A binder for this DUF2170 domain-containing protein faces a mixed surface. The site is made of β-strands and adjoining loops, where hydrophobic side chains lie among polar and acidic ones. Covering the hydrophobic groups is favorable, but any polar group stripped of water along the way needs a new hydrogen-bonding partner. Every structure and every effect on binding described here comes from computation, not experiment.

The target sequence is: MWNAKELAQSLNSEKFQAEAITESSLSVVVKQHAELPIAMVIQDQFMFAEAILSPVADVHNSDLLNRKLLSVTKYLSLSSFAIEKIDDQLCYVILGESSSSSTLENVELELETLARNALEVAELIEDHNQENEGK

The starting binder is a nanobody, numbered sequentially along its chain: QVKLEESGGGLVQAGGSLRLSCAASGSSTSLLLMGWFRQAPGKEREFVADILSAFGLTYYADSVKGRFTIYRDNYKNTVYLQMNSLKPEDTAVYYCNAIGGVPMPQYWGQGTQVTVSS

Predicted starting complex, target first:
């Protein structure tokens, strides 16, 4: 089972920048994907990763976007969505989950997949906003 | 501005129990993790336990596993540390700690003293 320090030290430094924050949490940046910051936590048998997509307030017709995100989440590999309050602001977030006993290769796949999916969904949100301007 | 306030510290006999509480206040903020560290005089601050806000999953230091239980109420930014079978070695100032979502800022409480007498 990983702890945050072991994982931060083990990730491939050519692809990732990682820092342990506590024994159970670390910050990761996937260098290939516009340096998107990812929060990771390791809790019991599970490992979670999350990244921020957009403030809800920046989205036109967010109820419709919520339905769209729910409609596509089953087709995204290793990722799902949530709304989270961050510093008094509701934000869309994208989440990934795995075993805390996953191999290093699988953890790296989870992180790369989350970052790639986050960028694709950010584009979906931008397109949604253009389609719904003035609504 | 997240503010963490601890309570529940005090003096207790070895083998006894205490429950610590930590309330997060200030801005309405989703915290990713809340938990506890402790620092005995002359020693480095050490991790005790934390809890994941979203799912209530936990992580414990080996020295407290089986004796301490961390838990939270369902939607409030409040966590509890139930400390059972207390030992003199558990004597320390206990600090509440919270980690926000990205970029993962850390917040610290002022600390509450726990003293376990033999």
């Amino acid at each position: 089972m990983w702890n945050a320090k072991e994982l931060a030290q083990s990730l491939n430094s050519e692809k990732f920048q990682a820092e342990a924050i506590t024994e159970s949490s670390l910050s990761v940046v996937v260098k290939q994907h516009a340096e998107l910051p990812i929060a990771m936590v390791i809790q019991d048998q599970f490992m979670f990763a999350e990244a921020i997509l957009s403030p809800v307030a920046d989205v036109h017709n967010s109820d419709l976007l919520n339905r769209k995100l729910l409609s596509v989440t089953k087709y995204l590999s290793l990722s799902s969505f949530a709304i989270e309050k961050i510093d008094d602001q509701l934000c869309y977030v994208i989440l990934g989950e795995s075993s805390s006993s996953s191999t290093l290769e699988n953890v790296e796949l989870e992180l790369e997949t989350l970052a790639r999916n986050a960028l694709e969904v950010a584009e979906l949100i931008e397109d949604h906003n253009q389609e719904n301007e003035g609504k | 501005q997240v503010k963490l306030e601890e309570s529940g510290g005090g003096l207790v006999q070895a083998g006894g129990s205490l429950r610590l509480s930590c309330a997060a206040s200030g801005s309405s903020t989703s915290l990713l993790l809340m938990g506890w560290f402790r620092q005995a005089p002359g020693k480095e601050r050490e991790f005790v336990a934390d809890i994941l806000s979203a799912f209530g999953l936990t992580y414990y230091a080996d020295s407290v596993k089986g004796r301490f239980t961390i838990y939270r109420d369902n939607y409030k930014n409040t966590v509890y540390l139930q400390m059972n079978s207390l030992k003199p070695e558990d004597t320390a100032v206990y600090y509440c700690n919270a980690i926000g979502g990205v970029p993962m800022p850390q917040y610290w409480g002022q600390g509450t003293q726990v003293t376990v007498s033999s």

In the starting model, the binder's CDR1 loop lies against target E84, K85 and D88. CDR2 covers target V41, Q43, F46 and F48, while CDR3 reaches the region around target I21, A39 and I52. Each variant changes the incumbent, the best binder so far, and its changes are carried forward only if it improves on that design.

With S30Y in CDR1, predicted affinity decreases. The serine rests against target E84 and K85 and hydrogen bonds to the K85 backbone. The tyrosine variant cannot be placed reliably on the target, so its contacts are unknown. One possibility is that a ring is too bulky where the two backbones approach so closely.

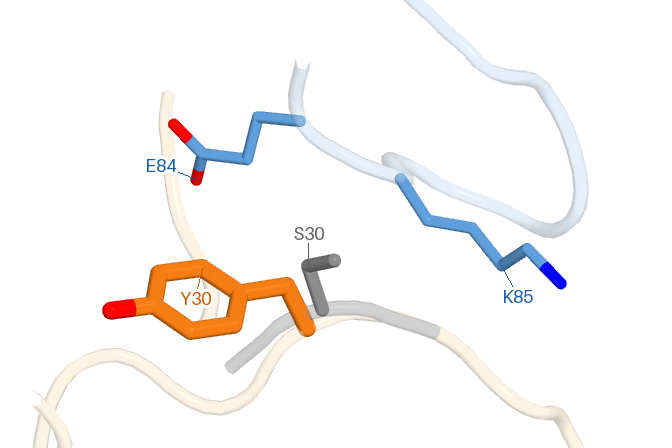
Binder S30Y is shown beside target E84 and K85, with the old side chain gray, the new one orange and target residues blue. The close-ups each come from a single predicted structure, whose polar contacts are dashed; a bond that most other predictions lack is treated as absent in the text.

The CDR3 pair I99L/M104Y decreases predicted affinity sharply. In the incumbent, I99 touches target T22, and M104 fits among target I21, L26, S27 and A39. No dependable pose emerges for the variant. A rigid tyrosine may fit poorly where flexible methionine adapts, but its effect cannot be separated from that of the leucine.

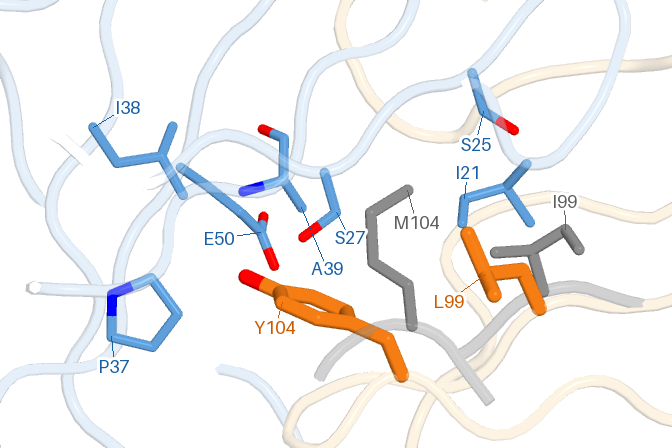
I99L/M104Y is overlaid on the earlier pose, near target I21, S27 and A39.

Changing CDR2 by T58D decreases predicted affinity. The threonine uses its backbone to hydrogen bond with target Q43 and D44, and the variant's binding mode is uncertain. Aspartate has the same backbone groups, so the cost may come from placing a negative charge near target D44, or from losing threonine's preference for an extended conformation.

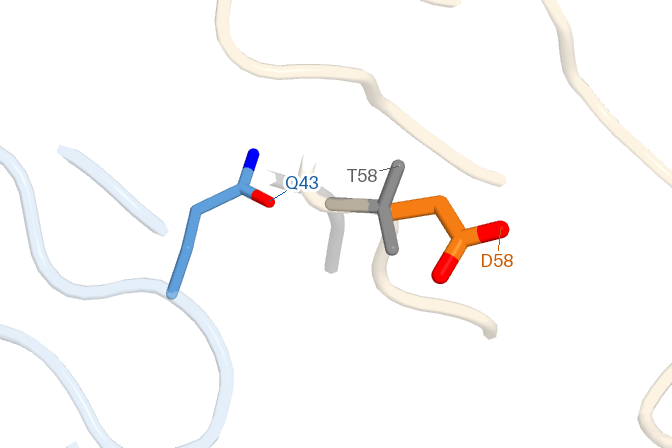
T58D is shown with target Q43.

S28V/S30G, in CDR1, leaves predicted affinity about the same, and the starting design remains the incumbent. V28 gives up the serine's contacts with target K85 and D88, and G30 only grazes K85. Some CDR2 contacts disappear as well. The contacts do not explain why these losses cost so little.

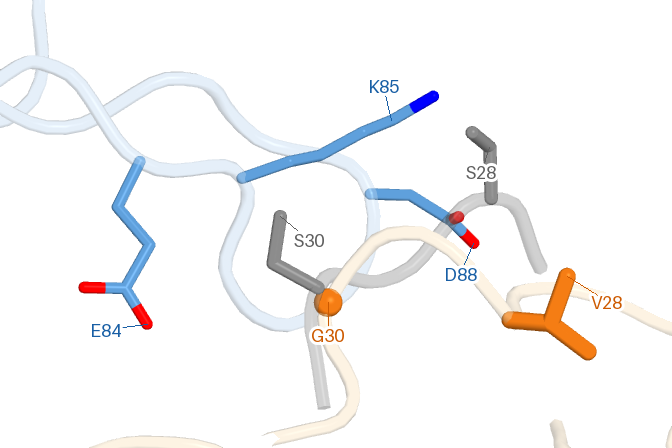
S28V/S30G is shown with target E84, K85 and D88.

With L52M in CDR2, predicted affinity increases greatly, and this variant becomes the incumbent. Methionine keeps leucine's contacts with target V41, Q43 and F48 and adds a hydrogen bond from its backbone to Q43. Nearby, binder Y59 trades its own backbone bond to Q43 for packing against target M1 and I42. The longer, unbranched side chain probably lets this part of the binder settle more comfortably, so a conservative change can matter well beyond its own position.

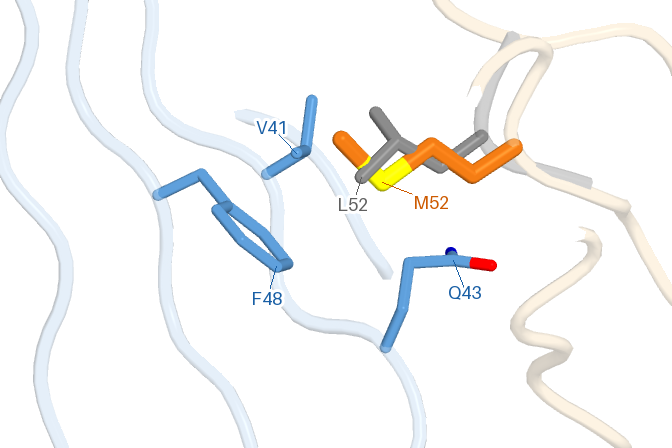
L52M is shown with target V41, Q43 and F48.

S30H/D50N/L57F/I99F alters all three CDRs and brings a large decrease in predicted affinity. The original residues hold the backbone of target K85 (S30), hydrogen bond to target S24 and Q43 (D50), cover target Q43, F46 and F48 (L57), and touch target T22 (I99). The variant has no trustworthy pose. Added bulk and altered hydrogen bonding are both plausible causes, and no single change can be blamed.

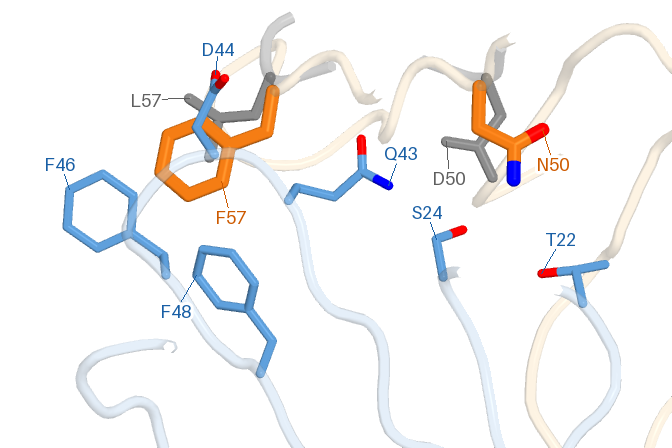
D50N and L57F are overlaid on the earlier pose, near target S24, Q43, F46 and F48.

The single CDR2 change L57S decreases predicted affinity. Serine still reaches target Q43 but loses the rings of F46 and F48, and neighboring binder T58 loses its backbone bonds to target Q43 and D44. This suggests that a substantial side chain at 57 both covers the aromatic patch and steadies the adjacent backbone.

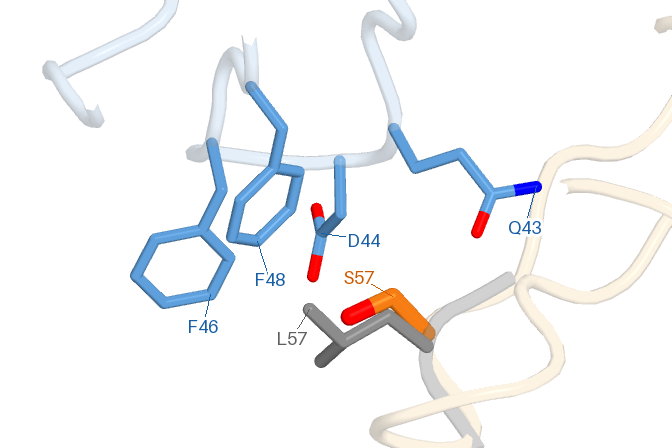
L57S is shown with target Q43, D44, F46 and F48.

At the same position, L57Y increases predicted affinity and is carried forward. Tyrosine retains the packing against target Q43, F46 and F48 and extends it to D44, while binder T58 gains a hydrogen bond to D44. An aromatic ring with a polar tip seems well matched to a place where phenylalanines border an acidic loop.

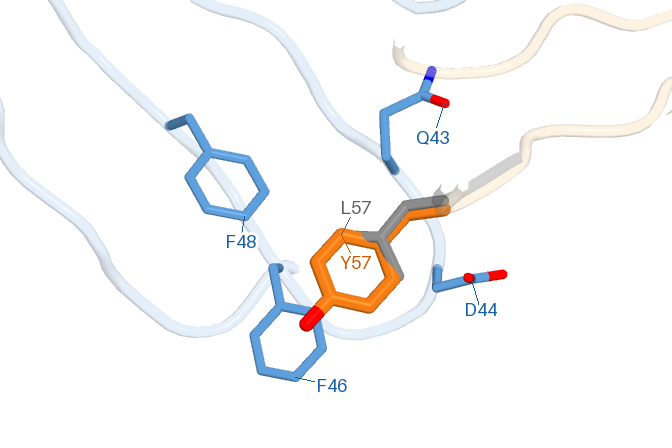
L57Y is shown with target Q43, D44, F46 and F48.

Tried alone, S30G leaves predicted affinity essentially unchanged and is not adopted. The serine's hydrogen bonds to the backbone of target K85 give way to a faint contact, and binder L32 loses its packing against target V41. Those bonds apparently bring little net benefit, as often happens when water can supply equivalent partners.

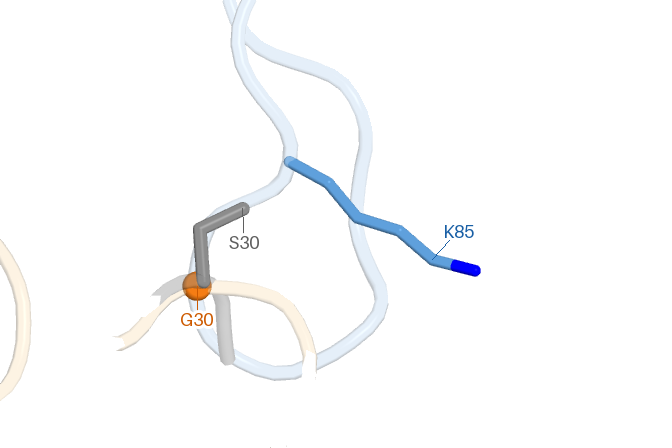
S30G is shown with target K85.

For S28T/L33E/D50S/V102P, predicted affinity decreases steeply. In the incumbent, S28 pairs with the backbone of target D87 and D88, L33 lies on target V41 and Q43, D50 bonds to target S24 and Q43, and V102 sits among target P37, A39, E50 and I52. The variant cannot be positioned with confidence. Burying a glutamate, shortening a hydrogen-bonding side chain or constraining CDR3 with proline could each contribute.

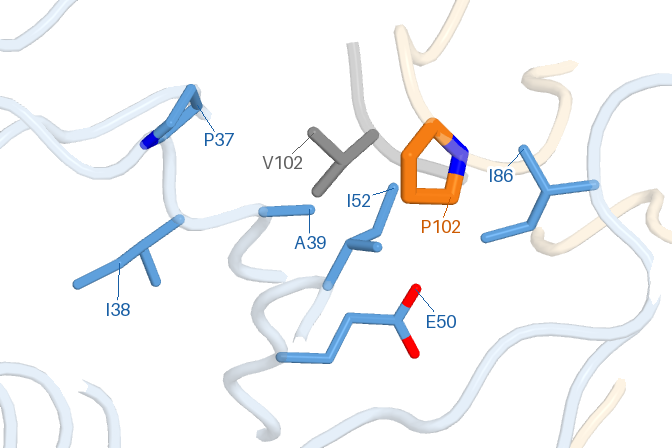
V102P is overlaid on the earlier pose, near target P37, A39, E50 and I52.

L33I, in CDR1, decreases predicted affinity. Isoleucine keeps contact with target V41 but loses Q43. Binder M52 also loses its packing on V41 and its backbone bond to Q43, and binder Q106 comes away from target I21. Since leucine and isoleucine are isomers, shape is the likely cause: branching closer to the backbone appears to disturb the neighbors' fit.

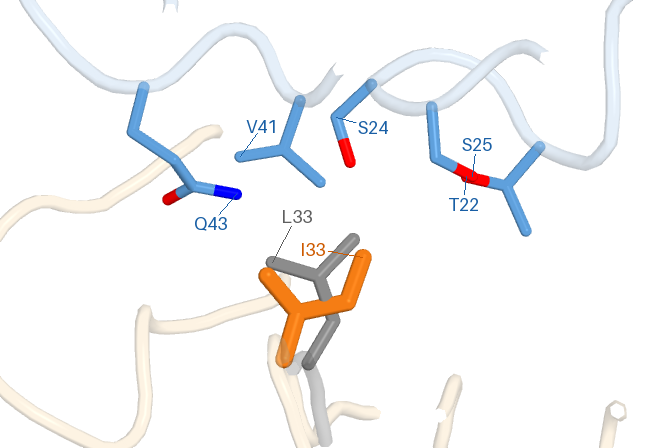
L33I is shown with target S24, V41 and Q43 among its surroundings.

Combining CDR1 and CDR3 changes as T29R/Q106Y also decreases predicted affinity. Arginine replaces threonine's hydrogen bond to the backbone of target D87 with a salt bridge to that residue and packing on I86. Tyrosine only brushes target I21, against which glutamine rested. The weaker I21 contact or the cost of ordering and desolvating arginine may be responsible; either way, a new salt bridge does not guarantee a gain.

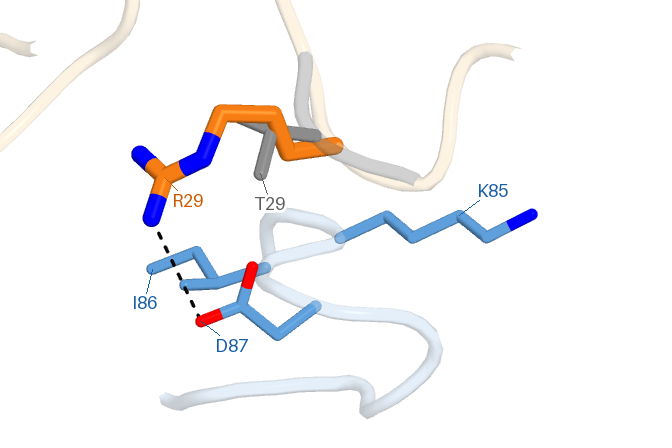
T29R is shown with target K85, I86 and D87.

With S30G/V102I, predicted affinity increases, and both changes enter the incumbent. G30 makes only light contact with target K85 and I86. In CDR3, I102 keeps valine's contacts with target P37, A39 and I52 and exchanges E50 for A51, while binder Q106 gains a hydrogen bond to the backbone of target I21. Because S30G alone is neutral in the same background, V102I is the probable source of the gain, perhaps because its extra carbon fills this hydrophobic patch better.

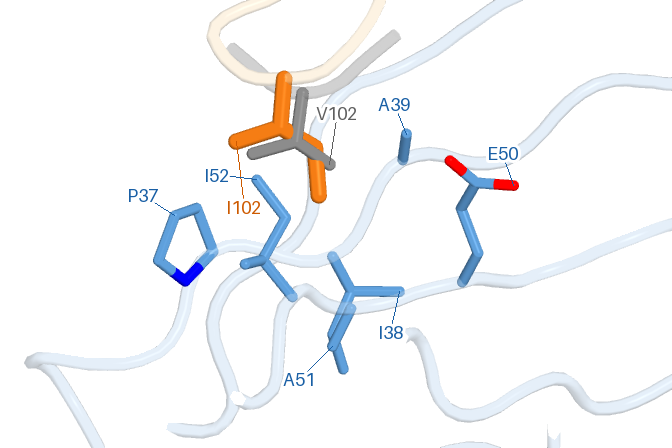
V102I is shown with target P37, A39, E50, A51 and I52.

D50K/I99Q produces a large decrease in predicted affinity. It replaces the carboxylate that bonds to target S24 and Q43 with a long, positive side chain, and puts an amide where isoleucine met target T22. No reliable complex is modelled. Every variant so far that replaces D50 fares much worse, which hints that the aspartate matters, although each also carries other changes.

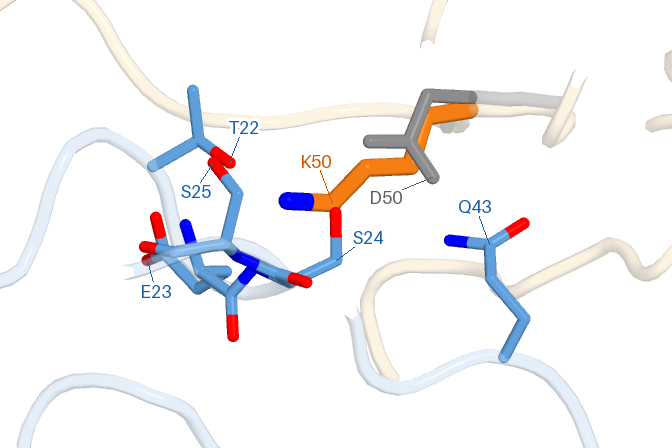
D50K is overlaid on the earlier pose, near target T22, E23, S24 and Q43.

After G101H in CDR3, predicted affinity holds roughly steady, so the incumbent stays. Glycine scarcely reaches target I86, whereas histidine hydrogen bonds to target E50 and E84 and lies against I52 and I86. Binder I102 also picks up target I38. The cost of desolvating the polar groups may offset these additions, so a richer set of contacts need not mean tighter predicted binding.

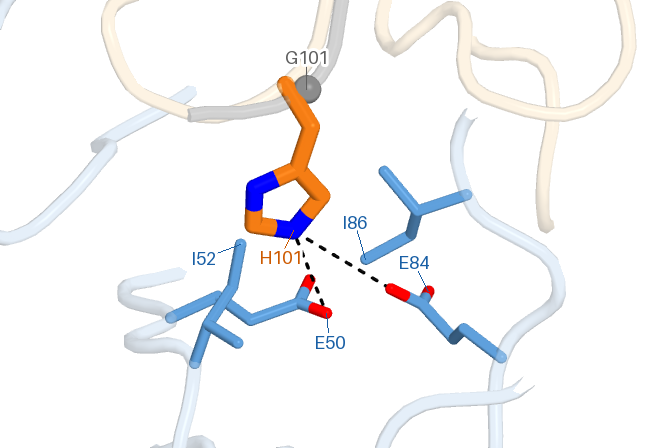
G101H is shown with target E50, I52, E84 and I86.

With L32F/L33F/Y57W/I99K, predicted affinity decreases greatly. The incumbent's L32 only skims the target, but L33 sits on target V41 and Q43, Y57 on Q43, D44, F46 and F48, and I99 on T22. The variant's placement is unresolved. Three enlarged side chains may overcrowd the interface, and the new charge may add a penalty, but these effects are not separable.

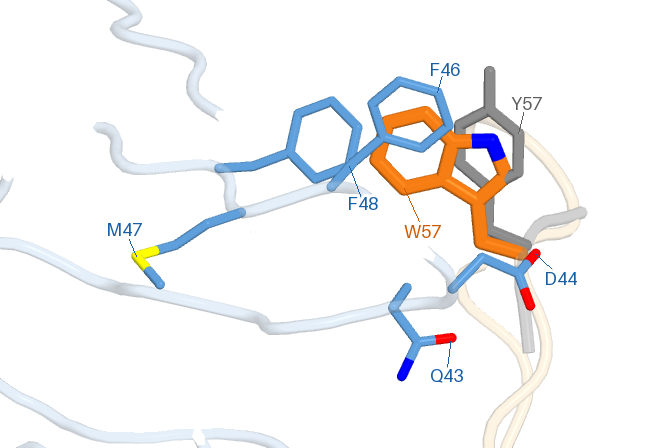
Y57W is overlaid on the earlier pose, near target Q43, D44, F46 and F48.

S53A/G56P/I99V/G101H increases predicted affinity, and all four changes are kept. In CDR2, position 53 has no persistent target contact before or after, and P56 just reaches target D44. In CDR3, position 99 shifts its packing from target T22 to I21, and H101 again bonds to target E50 and E84 while covering I52 and I86. Elsewhere, binder T29 gains a bond to the backbone of target D88, and I102 exchanges target A51 for I38. Since G101H alone is neutral, the gain seems to need at least one of its companions, which might stiffen CDR2 or reseat CDR3.

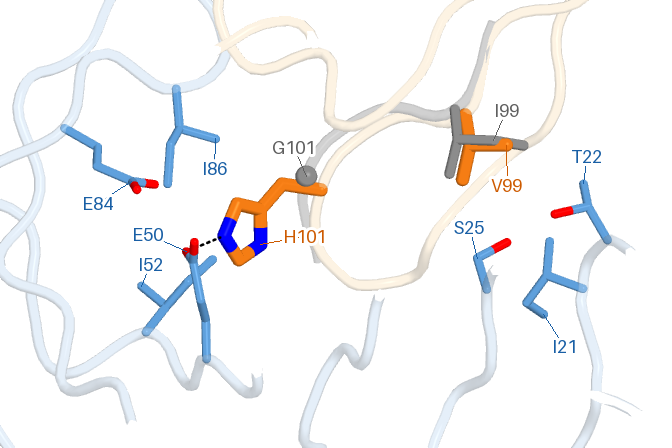
I99V and G101H are shown with target I21, T22, E50, I52, E84 and I86.

Y57V, in CDR2, decreases predicted affinity sharply and is discarded. Valine touches target Q43 and F46 but no longer D44 or F48. Backbone hydrogen bonds from binder M52 to target Q43 and from binder T58 to target D44 are lost too. As with serine here, a short side chain appears to leave F48 uncovered and loosen the surrounding backbone.

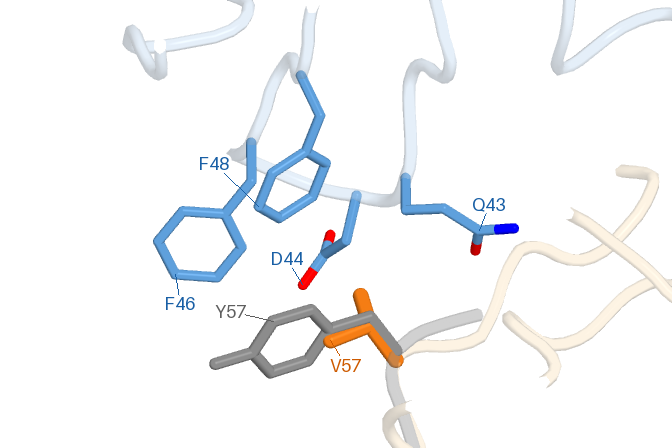
Y57V is shown with target Q43, D44, F46 and F48.

The best design overall carries S30G/L52M/S53A/G56P/L57Y/I99V/G101H/V102I. Its predicted affinity is far higher than that of the start, and its interface is modelled with confidence.

Its sequence is: QVKLEESGGGLVQAGGSLRLSCAASGSSTGLLLMGWFRQAPGKEREFVADIMAAFPYTYYADSVKGRFTIYRDNYKNTVYLQMNSLKPEDTAVYYCNAVGHIPMPQYWGQGTQVTVSS

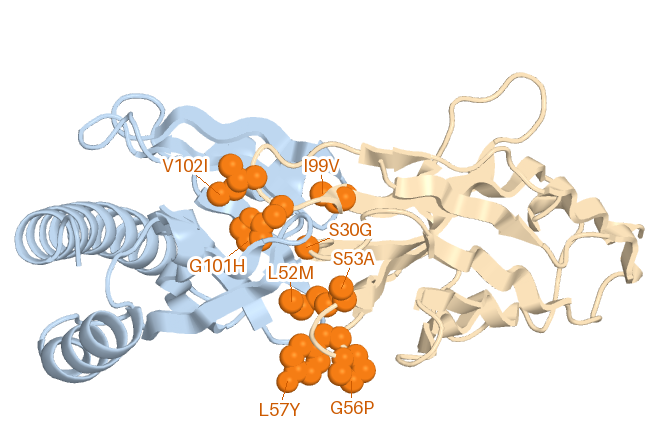
The whole final complex is shown with the target pale blue, the binder pale orange and the side chains that differ from the start as orange spheres.

The predictions favor a binder that fits closely around target V41, Q43, F46 and F48. On the binder, this means flexible methionine at 52, tyrosine at 57 and leucine in preference to isoleucine at 33. Around them, T58 holds the backbone at target D44, and D50 bonds to target S24 and Q43, although the aspartate's contribution is never isolated.

In CDR3, they favor isoleucine at 102 against target P37, A39 and I52. The best model also has M104, V99 and Q106 gathered around target I21, and H101 facing target E50 and E84, though that histidine brings no predicted gain alone. In CDR1, position 30 does best when small, with either serine or glycine. The predictions argue against short side chains at 57, aspartate at 58 and tyrosine at 30, and against combinations that add bulk or charge at several closely packed positions.